The target is peptidyl-prolyl cis-trans isomerase-like 3: MSVTLHTNVGDIKVEVFCDATPRAAENFLGHCAAGTYNDVKWHRNIKSFMIQTGDPTGTGKGGQSIWGKPFADEIRSSLKFDRRGIVACANAGPDTNKSQFFITYAKQPHLDGKYTIIGKVIDGAEDGGTLDAMEAIPVDAKNRPTSEIRMTGVTVHANPIAIKAAGK

The starting design is an 81-residue helical minibinder: GRPSIPELIEIALDLAFGNHEVLDDDTFDDITSKAHNLALAASKPGLSEEELEEIARKLEELIEEARRLVREARRRARARQ

The two are predicted to dock like this:
Amino acid sequence: MSVTLHTNVGDIKVEVFCDATPRAAENFLGHCAAGTYNDVKWHRNIKSFMIQTGDPTGTGKGGQSIWGKPFADEIRSSLKFDRRGIVACANAGPDTNKSQFFITYAKQPHLDGKYTIIGKVIDGAEDGGTLDAMEAIPVDAKNRPTSEIRMTGVTVHANPIAIKAAGK
Amino acid sequence: GRPSIPELIEIALDLAFGNHEVLDDDTFDDITSKAHNLALAASKPGLSEEELEEIARKLEELIEEARRLVREARRRARARQ
């Protein structure tokens, strides 16, 4: 299962780990399909670290899961923050996953065991690609982009894994 | 021995994650953001011994601050009961 995040600075294609992190995948794909991320800001951008989005309010304090409440972590020893382009749920502590997510710009091993990894970038992380364009955008003192970065839409690419997840 | 930089980062993050139920979101974000920023600083190539020591010292200061913030938050939670 994969999605394309369309942004005003380019596309990012994400492979979603439906088998390894099924609840987080269901939440992410559910939001993608429902249009929750349409016109949502990438509100926090930290060079060499990550870029964060998925808050419909754009404040960094908002968002909710597709179930209306926070959901449990899905930590897998086989999934590590070992490269650029790891996609993970943001949180405010254990088992507080909602709608916000982030994409790493580089290896971040100190995040291992603290955040649920939901996927990886499969297009857009290359030299000169969308993640480079995002990373180059300057930020203010609160790490908010000074030139707005915004998801303009999301395409969910049809896949038998999506049908299987829905049947559980 | 004294904790390594990776161990100091883990201690700081564990203080925030282990006490999230009593910390408000701003305090949780403050501790975790500072820990992440120091982890970034420590990941840069070519750091001198002096630069590594300064990062370790800042992590120790963060840990002391986080312990104070957690203690205060726990005190406030008891007062509400």

The site on the target combines strand residues R44, I46 and F49, helical residues H110 and L111, and loops that include A92, G93, P94, K114 and Y115. The binder meets it with its first two helices. All structures and outcomes here come from computer prediction, with nothing measured in a lab. Each mutant is made from, and compared with, the best design so far, called the current lead.

L40V greatly improves predicted binding. On the binder's second helix, L40 rests against the target's S48 and F49, and valine keeps both partners. The gain may come from fit, with a shorter hydrophobic side chain letting the helix settle more comfortably against this patch. This mutant becomes the current lead.

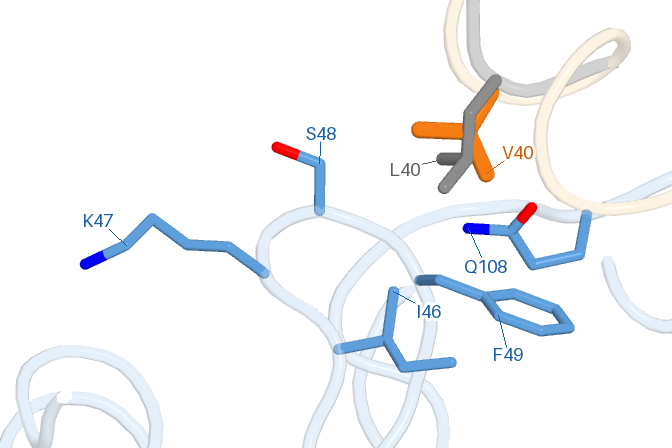
L40V, with the old side chain in gray, the new one in orange and target residues, including S48 and F49, in blue. Here and below, any dashes link polar atoms that lie close in one sampled model; the text follows the consensus of the predictions, so the two can differ.

If F17M were made, binding would probably be badly compromised. F17, on the binder's first helix, lies against the target's N91, G93, P94, K114 and Y115. With methionine there, the binder can no longer be placed reliably on the target. A flexible chain is apparently a poor substitute for a broad, rigid ring spanning these loops, so F17 stays.

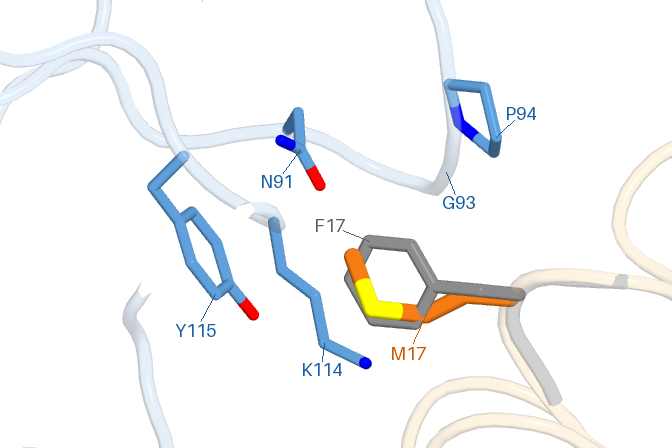
F17M overlaid on the earlier design's pose, near target residues G93, P94, K114 and Y115.

With D29W engineered in, the target is expected to find the binder a far looser partner. D29, on the second helix, has no consistent contact in the current lead. Tryptophan reaches the target's R44, F49, M50 and Y115, but the binder now sits differently. Making room for the large ring may cost more than the new contacts repay, and the substitution is dropped.

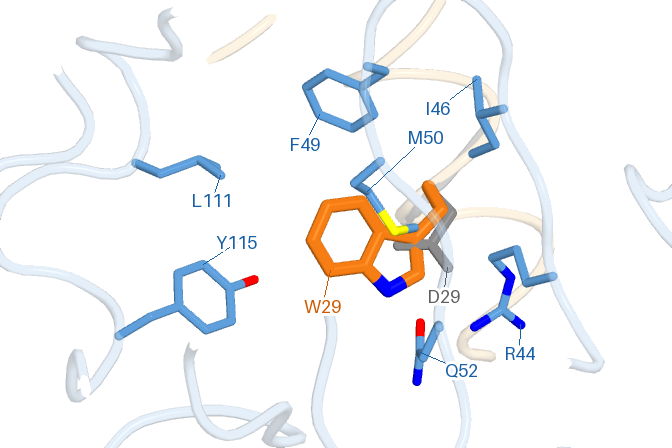
D29W, with the old binder overlaid on the new pose, near target residues R44, F49, M50 and Y115.

H36S sharply weakens predicted binding. From the second helix, H36 presses against the target's F49 and H110 while hydrogen bonding to H110 and Y115. The serine mutant yields no trustworthy bound arrangement. Serine can form hydrogen bonds too, but it is probably too short to reach these partners and too small to replace the ring.

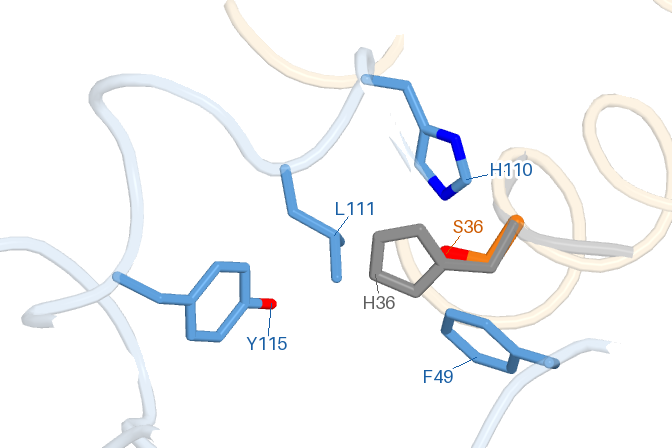
H36S overlaid on the earlier design's pose, among target residues F49, H110, L111 and Y115.

If V40H were made, binding would likely suffer severely. Valine sits against the target's S48 and F49, whereas histidine leaves the binder's placement uncertain. A larger, more polar ring seems ill suited to a spot where valine already outperforms leucine. The current lead keeps V40.

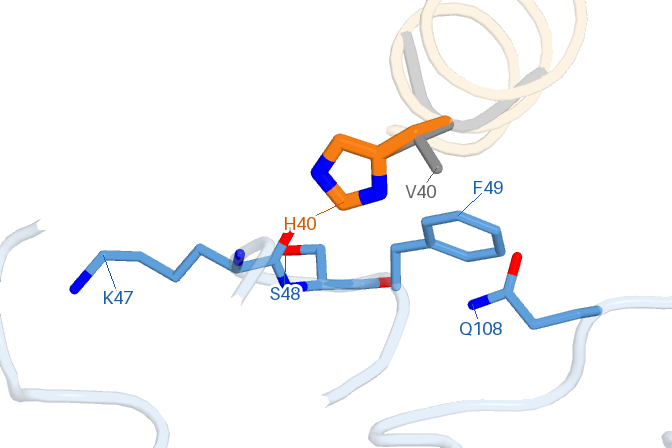
V40H overlaid on the earlier design's pose, beside target residues S48 and F49.

F28L is predicted to make the binder a much looser partner. F28, on the second helix, covers the target's A92 and G93, and with leucine no dependable complex emerges. Those small target residues leave the loop backbone accessible, and a flat aromatic face plausibly lies along it better than a branched side chain does.

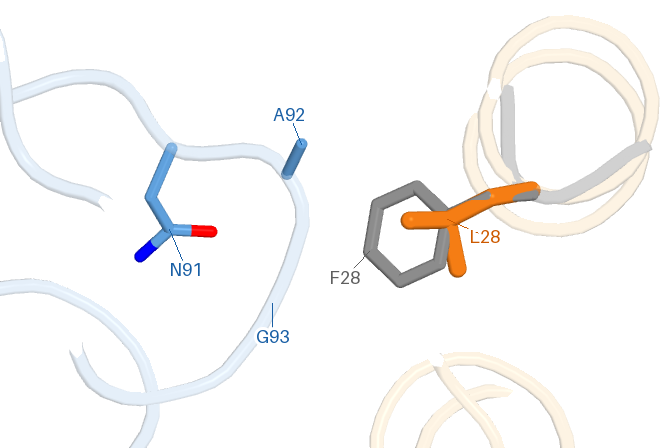
F28L overlaid on the earlier design's pose, next to target residues N91, A92 and G93.

I9R greatly weakens modelled binding. In the current lead, I9 on the first helix leans on the target's H110, but the arginine mutant has no well-defined position on the target. A long, charged side chain may be hard to accommodate here, either at the interface or against the binder's own helices. Isoleucine is retained.

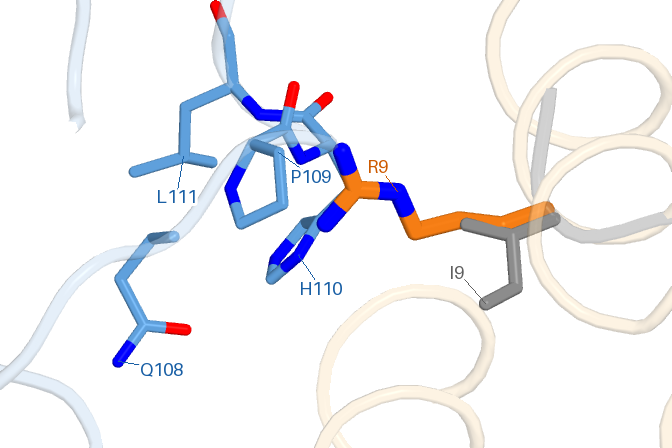
I9R overlaid on the earlier design's pose, near target residues Q108, P109, H110 and L111.

If K58G were introduced, binding would probably be heavily compromised. Position 58 is on the binder's third helix, and neither lysine nor glycine keeps in touch with the target, so contacts do not explain the result. One possibility is that glycine, with its flexible backbone, destabilizes a helix that supports the binding face.

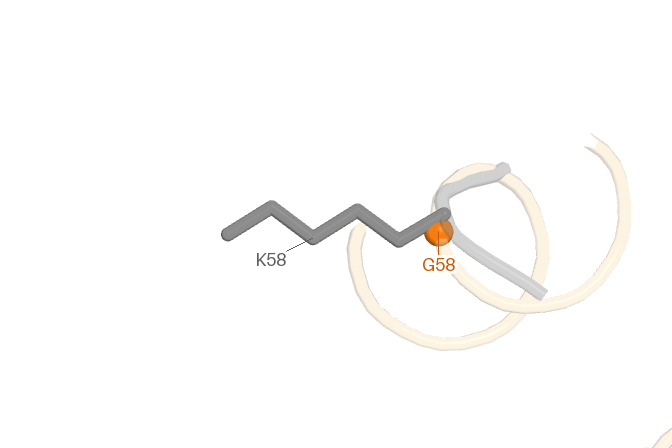
K58G on the binder, with no target residue close enough to be drawn.

With S33N, the target is expected to find a far looser partner. S33, on the second helix, only grazes the target's R44 in the current lead, while asparagine forms a hydrogen bond to it. That apparent gain leaves the decline unexplained, and it shows that an added hydrogen bond need not mean a better design. Serine stays in the current lead.

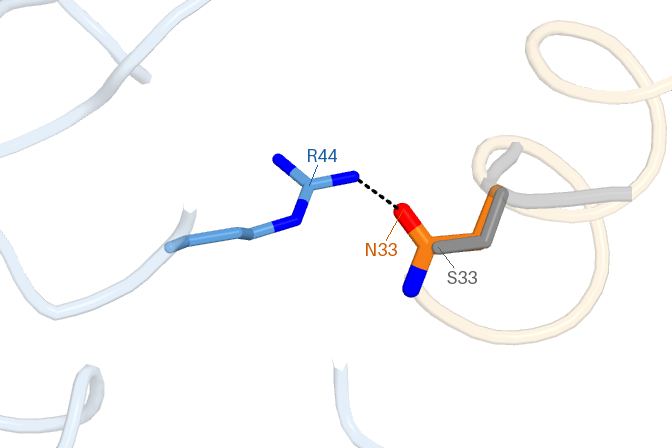
S33N beside target residue R44.

V40I strongly weakens predicted binding. Valine touches both S48 and F49 of the target, but isoleucine keeps only F49, and the binder's H36 loses its hydrogen bond to the target's Y115. The extra carbon may nudge the helix enough to disturb H36, one turn away. Together with leucine and histidine, this suggests that position 40 has little room to spare.

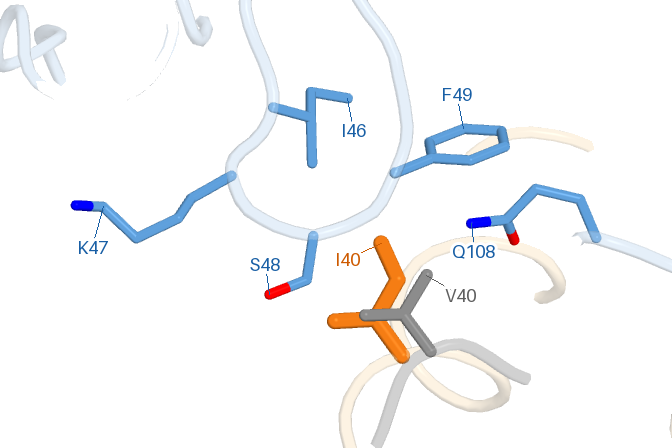
V40I with nearby target residues, including I46, S48 and F49.

If N37L were made, binding would probably improve. N37, on the second helix, has no lasting partner on the target, whereas leucine settles against the target's I46. The binder's I9 and L13 both lose contact with the target's H110, but the new hydrophobic pairing appears to outweigh that. The current lead is now N37L/L40V.

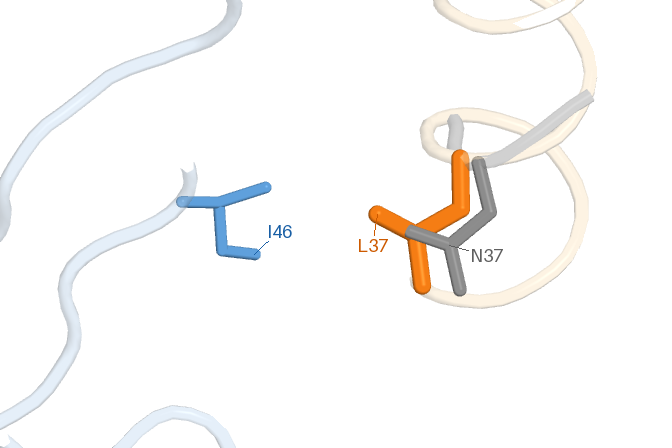
N37L beside target residue I46.

D14L is expected to give the target a looser partner. D14, on the first helix, forms a salt bridge with the target's K114, and leucine offers no stable contact in its place. The likely cost is the negative charge that complements the lysine, so the aspartate is kept.

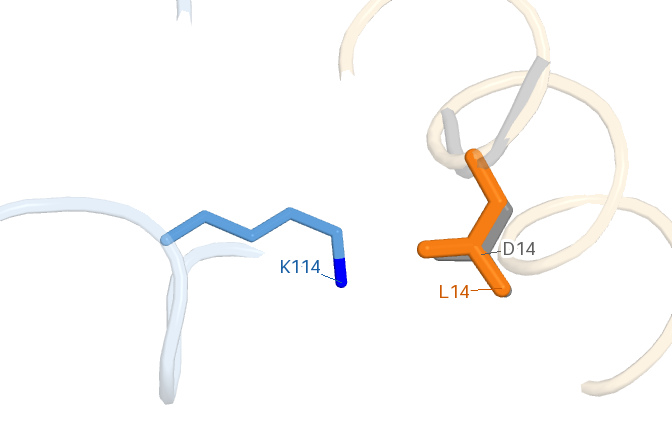
D14L near target residue K114.

H20M weakens computed binding by a wide margin. H20, on the first helix, nestles against the target's G93 and P94, and the methionine mutant cannot be positioned with confidence. Rings often stack well on proline and on the exposed backbone of glycine, which may be why methionine falls short here as it does at position 17.

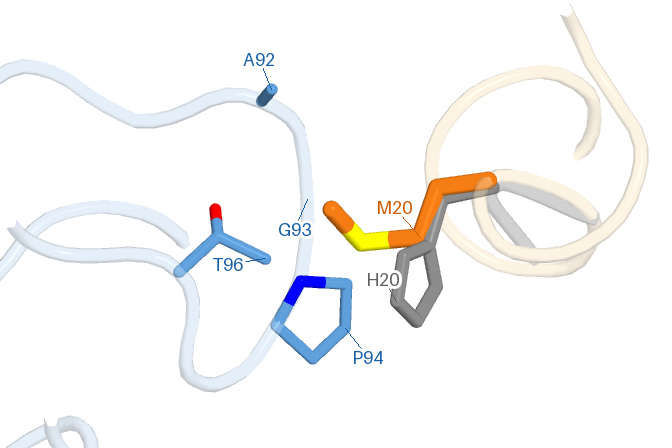
H20M overlaid on the earlier design's pose, by target residues A92, G93, P94 and T96.

If E10D were made, binding would probably be much weaker. E10, on the first helix, also forms a salt bridge with the target's K114 in the current lead. Aspartate has the same charge but loses the contact, presumably because it is one carbon shorter. The binder's L13 regains contact with the target's H110, evidently without making up the difference, and E10 stays.

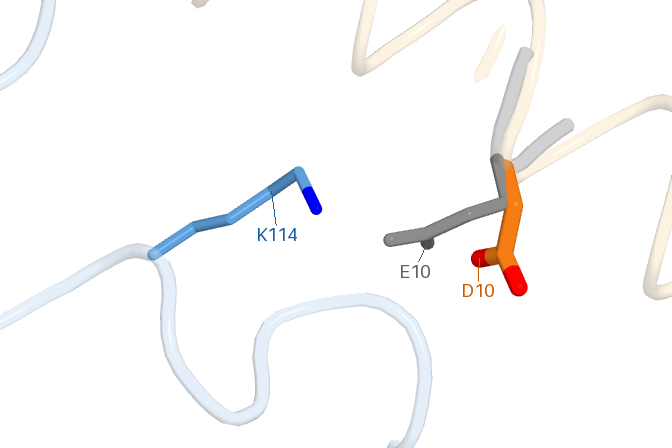
E10D near target residue K114.

With S33L engineered in, the target is predicted to find the binder a tighter partner. In the current lead, S33 hydrogen bonds to the target's R44. Leucine gives that up and only brushes R44, I46, F49 and N143, while the binder's D29 gains a salt bridge with R44. The benefit may come from this new charge pairing as well as from light nonpolar contact. S33L is carried forward.

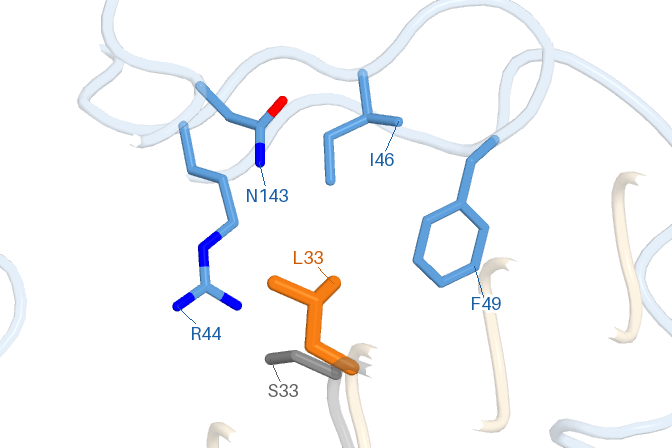
S33L among target residues R44, I46, F49 and N143.

L37Y weakens predicted binding. Like leucine, tyrosine lies against the target's I46, and it adds a hydrogen bond to the target's N143. However, the binder's H36 loses contact with the target's L111. The bulkier ring may shift the second helix at the expense of its neighbor's fit, and leucine is retained.

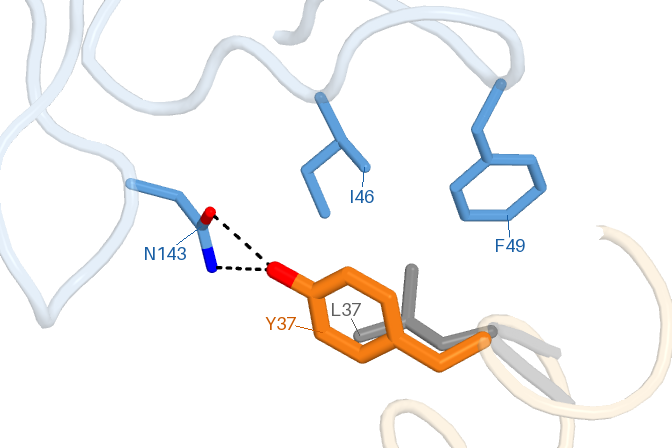
L37Y with target residues I46, F49 and N143.

The best design overall is S33L/N37L/L40V, which has a confidently modelled interface and is predicted to bind far better than the start: GRPSIPELIEIALDLAFGNHEVLDDDTFDDITLKAHLLAVAASKPGLSEEELEEIARKLEELIEEARRLVREARRRARARQ

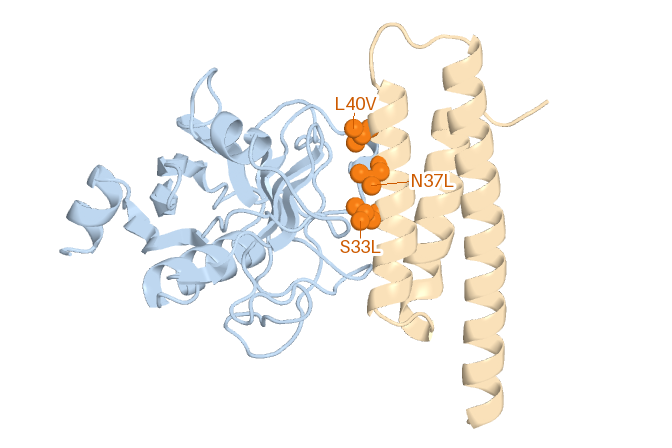
The whole final complex, with the target in pale blue, the binder in pale orange and the S33L/N37L/L40V side chains as orange spheres.

Against this target, the predictions favor a binder built around ring side chains. The binder's F17, H20 and F28 cover the target loop from A92 to P94, with F17 also reaching K114 and Y115. The binder's H36 fits among the target's F49, H110, L111 and Y115, hydrogen bonding to H110 and Y115. Beside it, the preferred side chains are aliphatic and closely matched in size: leucine at 33, leucine at 37 against the target's I46, and valine at 40 against its S48 and F49.

Acidic binder residues complete the modelled interface, with D14 paired to the target's K114, D26 to K61 and D29 to R44, although D26 is never varied. The predictions also favor keeping the binder's I9 and E10, even though neither holds a steady contact in the final complex. They argue against replacing the rings with small or flexible side chains, removing the charge at 14, putting glycine at 58 or going larger than valine at 40. Tryptophan at 29, asparagine at 33 and tyrosine at 37 are likewise best avoided, since each adds a local contact yet lowers predicted binding.